Scientist: The target is a response regulatory domain-containing protein from Nitrospirota.
Target sequence: MSPVTNGKGAVLLIVEDDREMRSLLCDEFCGMGYQLREARDGDEAFLSVLQSVPDAILTDLRMPAGGDDYVSRLRTVAPQCPIVVMTAFGDARLKAQVLKAGANAYFDKPVHIAELKNCVQQLLNHGPGAEGR
Starting binder, a 73-residue minibinder: MSKREVMLEVIREYIEAMERRGKDPSELRRLYEEVERSPESEFNRLFRIMYELHKRYGLKARKLKLLYRMIMQ
Colleague: The structures and binding outcomes we discuss here all come from computation, not from laboratory measurement.

Scientist: Trial 1 is F47M, on the binder's helix 3. What happens?

Colleague: It is predicted to stabilize the complex, so Met47 is carried into the parent sequence. That isn't obvious from the residue itself: Phe47 packs against the target's Pro110, while Met47 holds no lasting contact. The changes lie elsewhere. Binder His54 now packs on target Asp18, Leu64 packs on Glu20, and Tyr68 hydrogen-bonds to Asp18 while giving up Leu24, Pro110 and the backbone of Val111. Perhaps a flexible Met lets the helices settle differently, but the contacts don't prove it.

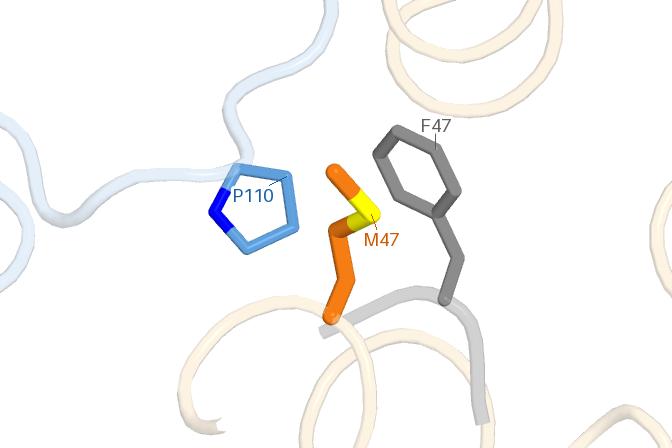
Close-up of F47M, with the old side chain gray, the new one orange and the target's Pro110 blue. The close-ups each come from a single predicted structure, whose polar contacts are dashed; some don't hold up in repeat predictions, and the text doesn't count them.

Scientist: Trial 2 is K55M, also on helix 3.

Colleague: Computed binding goes down sharply, and the parent sequence stays as it is. Lys55 forms salt bridges with target residues Glu16, Asp17 and Asp60, and hydrogen-bonds to the backbone of Arg62. Met55 only packs on Phe89. The likely reason is charge: an uncharged side chain can't answer three acids. As the only substitution here, K55M can be held responsible.

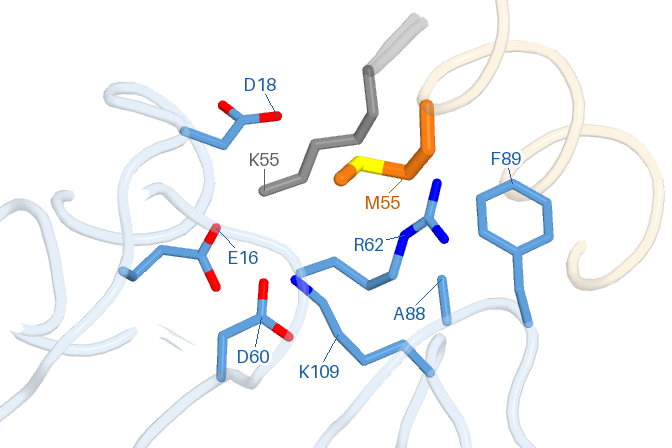
Close-up of K55M among the target's Glu16, Asp18, Asp60, Arg62, Ala88, Phe89 and Lys109.

Scientist: Trial 3 is M47L/R69Q, one change on helix 3 and one on helix 4.

Colleague: The pair is expected to hurt badly, and neither change is kept. In the parent sequence, Met47 has no steady partner, while Arg69 packs on the target's Leu24 and forms a salt bridge with Asp27. Gln69 has no charge to offer Asp27, which may matter. But the model finds no reliable placement for this variant, so there are no new contacts to read and no way to divide the blame.

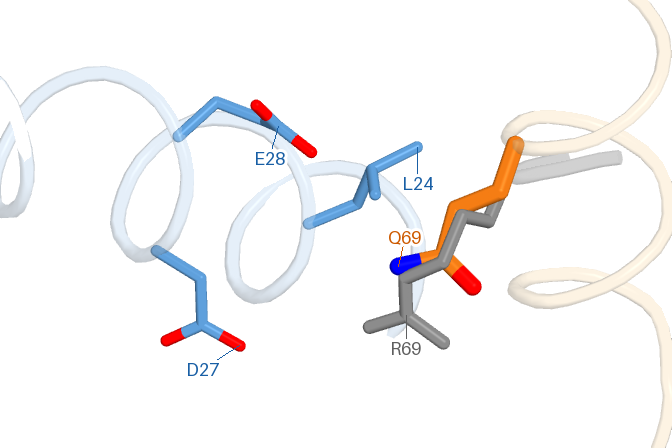
Close-up of R69Q with the target's Leu24, Asp27 and Glu28.

Scientist: Trial 4 is M47F/H54K, both on helix 3. The first puts the original Phe back.

Colleague: Together they are predicted to stabilize the complex strongly, and both enter the parent sequence. Phe47 packs on Pro110 again. At position 54, His hydrogen-bonds to and packs on the target's Asp18, whereas Lys forms a salt bridge with it. Binder Tyr51 also gains a hydrogen bond to Glu16. A full positive charge beside an acid is a plausible source of the gain, though the two substitutions aren't separated.

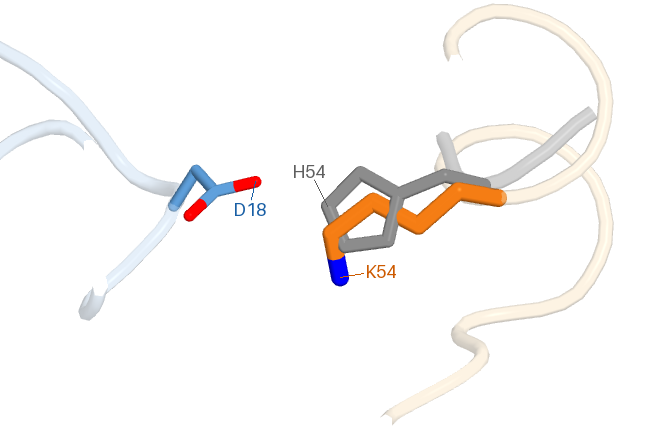
Close-up of H54K with the target's Asp18.

Scientist: Trial 5 is Y51P/K55D.

Colleague: This one is predicted to destabilize the complex severely, so the parent sequence is unchanged. Tyr51 hydrogen-bonds to the target's Glu16 and Lys109 and packs on Ala88, Phe89 and Lys109; Pro51 keeps no steady contact. Lys55 has salt bridges with Asp17 and Asp60, but Asp55 sits near Asp17 with the same negative charge. Repulsion there probably contributes, as may proline's poor fit within a helix.

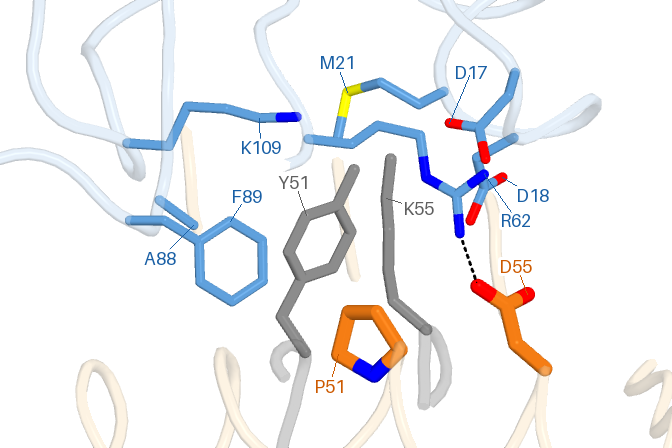
Close-up of Y51P and K55D with the target's Asp17, Asp18, Met21, Arg62, Ala88, Phe89 and Lys109.

Scientist: Trial 6 is R48K/M72F, on helices 3 and 4.

Colleague: Computed binding goes down, though not drastically, and neither change is kept. Arg48 packs on the target's Lys109 and Pro110; Lys48 reaches only Pro110. Met72 packs on Met21, Pro110, Val111 and Ile113, while Phe72 packs on Pro110 and His112, keeping the backbone pairing with Ile113. Lys54 picks up a salt bridge with Glu20, but Tyr51 loses its hydrogen bond to Glu16. The bulkier, stiffer Phe may suit this mixed pocket less well than Met.

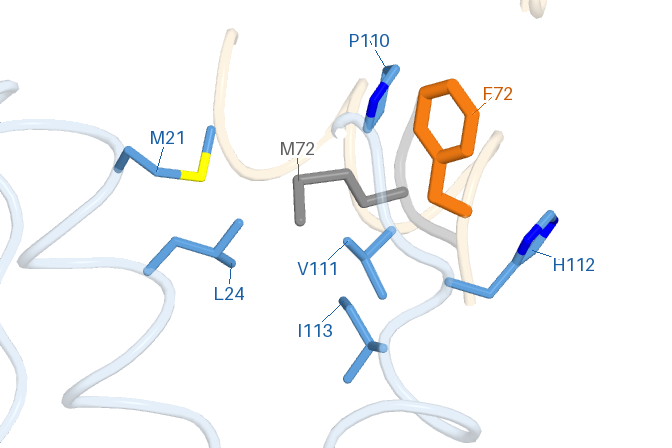
Close-up of M72F with the target's Met21, Leu24, Pro110, Val111, His112 and Ile113.

Scientist: Trial 7 is Y68L/M72V, both on helix 4.

Colleague: A large loss is predicted, and the parent sequence stands. Tyr68 hydrogen-bonds to the target's Asp18 and packs on Asp18, Glu20 and Met21. Met72 covers Met21, Pro110, Val111 and Ile113. Leu has no hydroxyl to replace the hydrogen bond, and Val is shorter than Met, so lost reach and polarity may both count. With no dependable pose for the variant, that remains a guess.

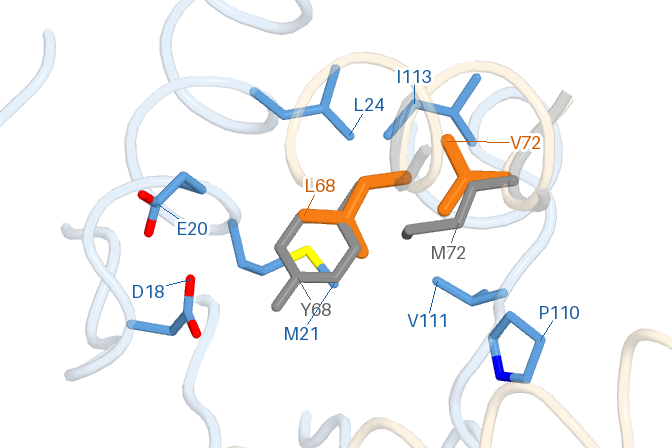
Close-up of Y68L and M72V with the target's Asp18, Glu20, Met21, Leu24, Pro110, Val111 and Ile113.

Scientist: Trial 8 is K3L/L64V, on helices 1 and 4.

Colleague: The pair is expected to help, and both substitutions join the parent sequence. Residue 3 doesn't touch the target before or after, and residue 64 packs on Glu20 either way. Around them, Tyr51 gains packing on Asp18 and Lys54 gains a salt bridge with Glu20, while Arg48 lets go of Pro110. The extra salt bridge fits the improvement, but nothing shows which substitution brings it about.

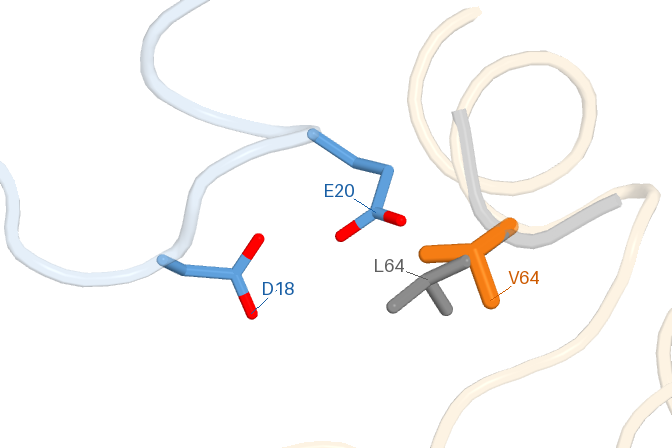
Close-up of L64V with the target's Asp18 and Glu20.

Scientist: Trial 9 is N44M/K65Y, on helices 3 and 4.

Colleague: It is predicted to destabilize the complex, a plain loss, and the parent sequence remains. Both Asn44 and Met44 pack on the target's Pro110. Lys65 packs on Glu20, Ser23 and Leu24, hydrogen-bonds to Ser23 and forms a salt bridge with Asp27. Tyr65 keeps the packing but has only a hydrogen bond to Asp27. Losing a positive charge in acidic surroundings probably costs something; Lys54 also loses its salt bridge with Glu20.

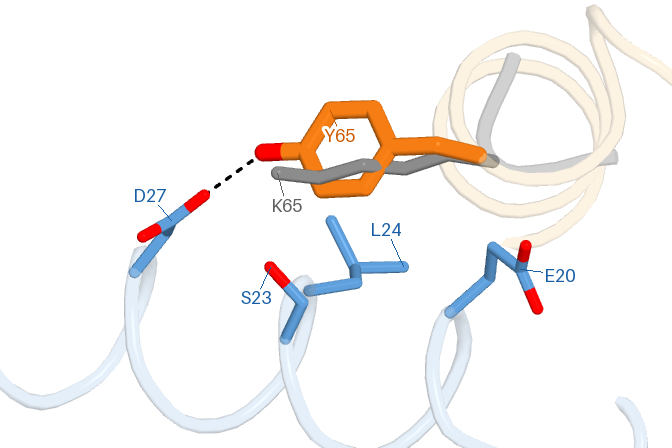
Close-up of K65Y with the target's Glu20, Ser23, Leu24 and Asp27.

Scientist: Trial 10 is F47D/R48Y, neighbors on helix 3.

Colleague: Computed binding goes down heavily, and neither is carried forward. Phe47 packs on the target's Pro110. Arg48 packs on Ala88 and Lys109 and hydrogen-bonds to the backbone of Lys109. A charged Asp is a poor stand-in for a greasy ring against proline, which may be part of the trouble. The variant has no trustworthy pose, so Tyr48's share is unknown.

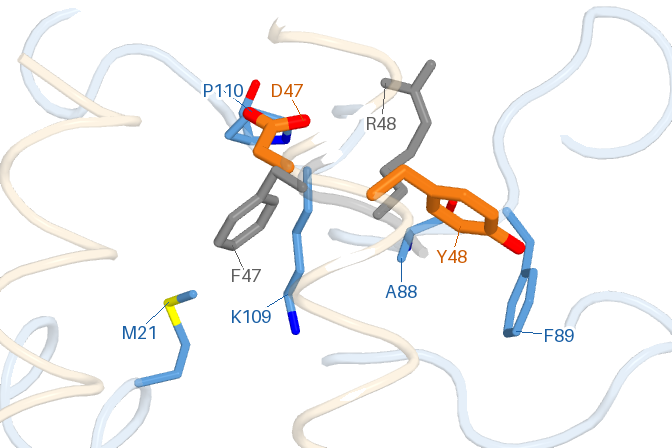
Close-up of F47D and R48Y, laid onto the earlier design's pose, with the target's Met21, Ala88, Phe89, Lys109 and Pro110.

Scientist: Trial 11 is R48G/K55Q.

Colleague: The complex is predicted to be far less stable, and the parent sequence is kept. Gly48 has no side chain to replace Arg48's contacts and merely grazes the target's Phe89. Gln55 hydrogen-bonds to Asp17 and to the backbone of Arg62, but the salt bridges Lys55 makes with Asp17 and Asp60 are gone. So polarity alone appears not to replace charge at 55, although R48G shares the blame.

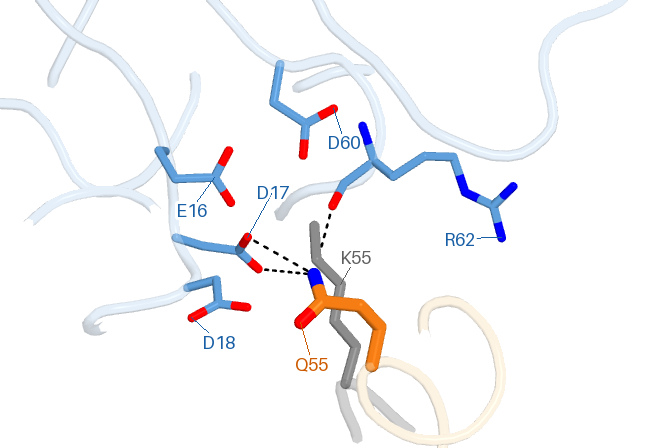
Close-up of K55Q with the target's Glu16, Asp17, Asp18, Asp60 and Arg62.

Scientist: Trial 12 is F47L/V64I.

Colleague: This is expected to hurt a great deal, and the parent sequence holds. Leu47 loses the packing on Pro110 that Phe47 provides, while Ile64 still packs on Glu20 as Val64 does. Asn44 also leaves Pro110, Arg48 leaves Lys109, and Tyr51 drops its hydrogen bond to Glu16. Leu's lack of a flat aromatic ring may explain the lost proline contact, but the pair can't be split.

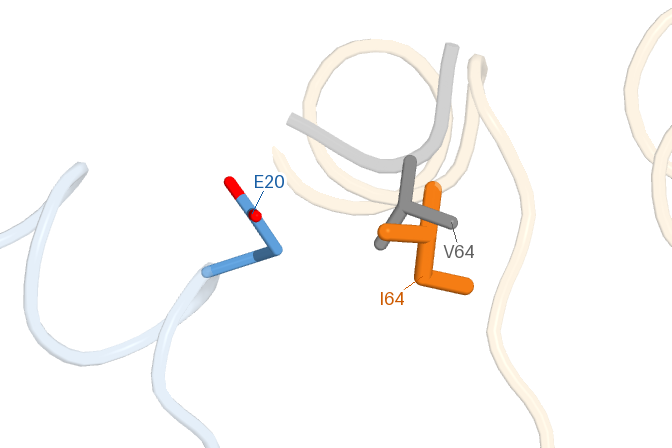
Close-up of V64I with the target's Glu20.

Scientist: Trial 13 is F47M/K54I. Met returns at 47, this time with a change at 54.

Colleague: Computed binding falls steeply, and both are dropped. Lys54 forms salt bridges with the target's Asp18 and Glu20, which an uncharged Ile can't do. That is the likelier problem, since F47M alone is favorable in the starting design. Still, the surroundings have changed since then, and this variant gives no reliable pose to check.

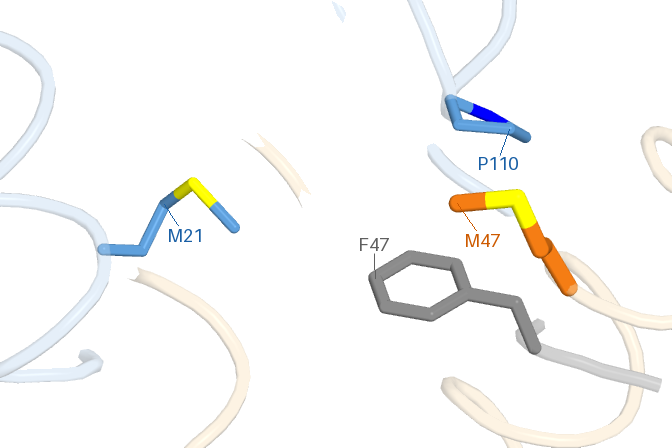
Close-up of F47M with the target's Met21 and Pro110.

Scientist: Trial 14 is Y51W/Q73Y, the second in the loop at the binder's end.

Colleague: The pair is predicted to destabilize the complex, plainly but not hugely, so the parent sequence stays. Trp51 keeps Tyr51's packing on Asp18, Met21, Ala88 and Lys109, and adds Glu16, but loses the hydrogen bonds to Glu16 and Lys109. Gln73's backbone hydrogen bond to His112 gives way to Tyr73 bonding with Glu28 and packing on Glu28 and Ile113. Lys54's salt bridge with Glu20 disappears too. More aromatic surface seemingly doesn't make up for the lost polar contacts.

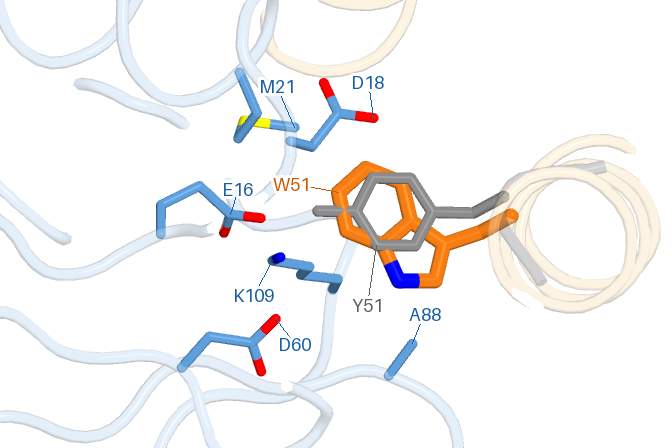
Close-up of Y51W with the target's Glu16, Asp18, Met21, Asp60, Ala88 and Lys109.

Scientist: Trial 15 is F47Y/Y51F, which moves a hydroxyl from one ring to the other.

Colleague: It is expected to hurt, again by a plain margin, and neither is kept. Tyr47 still packs on Pro110. Phe51, without the hydroxyl, loses the hydrogen bonds to Glu16 and Lys109 and packs only on Ala88. Lys55 also loses its salt bridge with Asp60. The missing hydroxyl at 51 is a reasonable suspect, though not an isolated one.

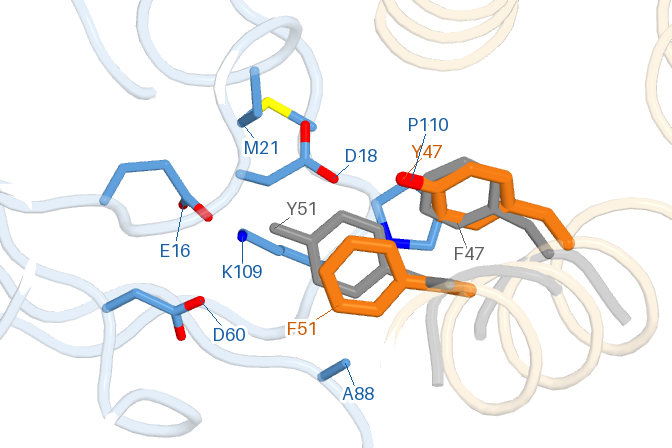
Close-up of F47Y and Y51F with the target's Glu16, Asp18, Met21, Asp60, Ala88, Lys109 and Pro110.

Scientist: Trial 16 is Y51N/R69F.

Colleague: A severe loss is predicted, and the parent sequence is unchanged. Asn51 is polar but lacks the ring that lets Tyr51 pack as well as hydrogen-bond. Arg69 packs on the target's Leu24 in the parent sequence; what Phe69 does is unclear, because the variant has no dependable pose. The contacts can't divide the effect.

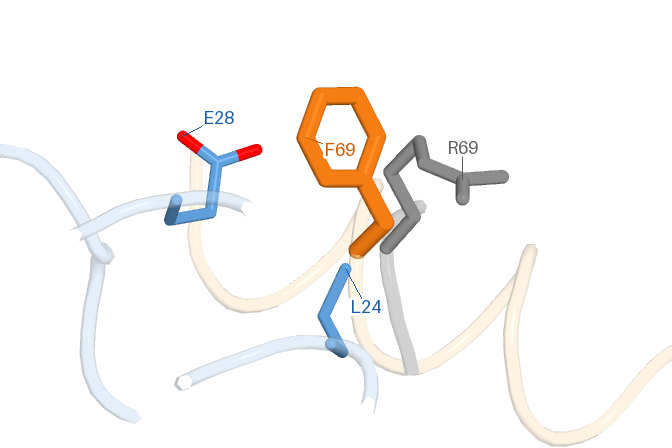
Close-up of R69F with the target's Leu24 and Glu28.

Scientist: Which sequence is the overall best, then?

Colleague: The parent sequence left by trial 8. It differs from the start by K3L/H54K/L64V, has Phe at 47, and is predicted to bind far better than the starting design.
Final binder: MSLREVMLEVIREYIEAMERRGKDPSELRRLYEEVERSPESEFNRLFRIMYELKKRYGLKARKVKLLYRMIMQ

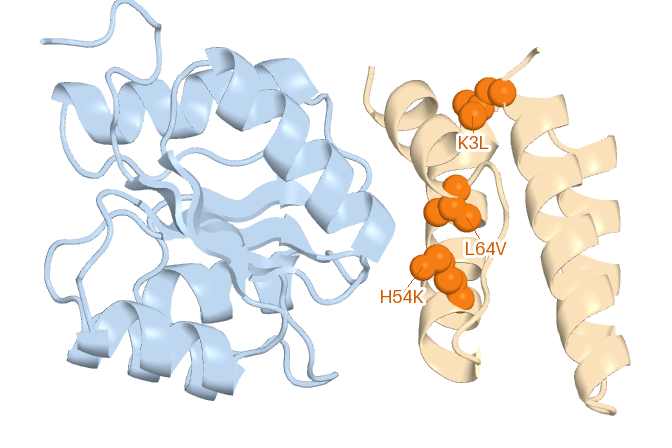
The whole final complex, target pale blue and binder pale orange, with the side chains that differ from the start as orange spheres.

Scientist: What does this target want from a binder?

Colleague: Above all, the predictions favor positive charge facing its acidic patch. Lys55 is the clearest case: Met alone is very costly there, and Asp and Gln fail in pairs. Lys54, facing Asp18 and Glu20, and Lys65, facing Asp27, follow the same logic with less certainty. Avoid neutral or negative side chains at these positions.

Position 51 favors Tyr, which combines a ring with hydrogen bonds to Glu16 and Lys109. Pro, Trp, Phe and Asn all do worse, though always alongside another substitution. Near Pro110, Phe47 suits the final design, yet Met does better in the original one, so that preference depends on context. Asp looks like a poor choice there.

Arg48, Tyr68, Arg69 and Met72 are best left alone: every replacement tried comes with a predicted loss, but never by itself. Position 64 needs only a modest greasy side chain against Glu20. Val is in the best design, but its advantage over Leu or Ile isn't isolated.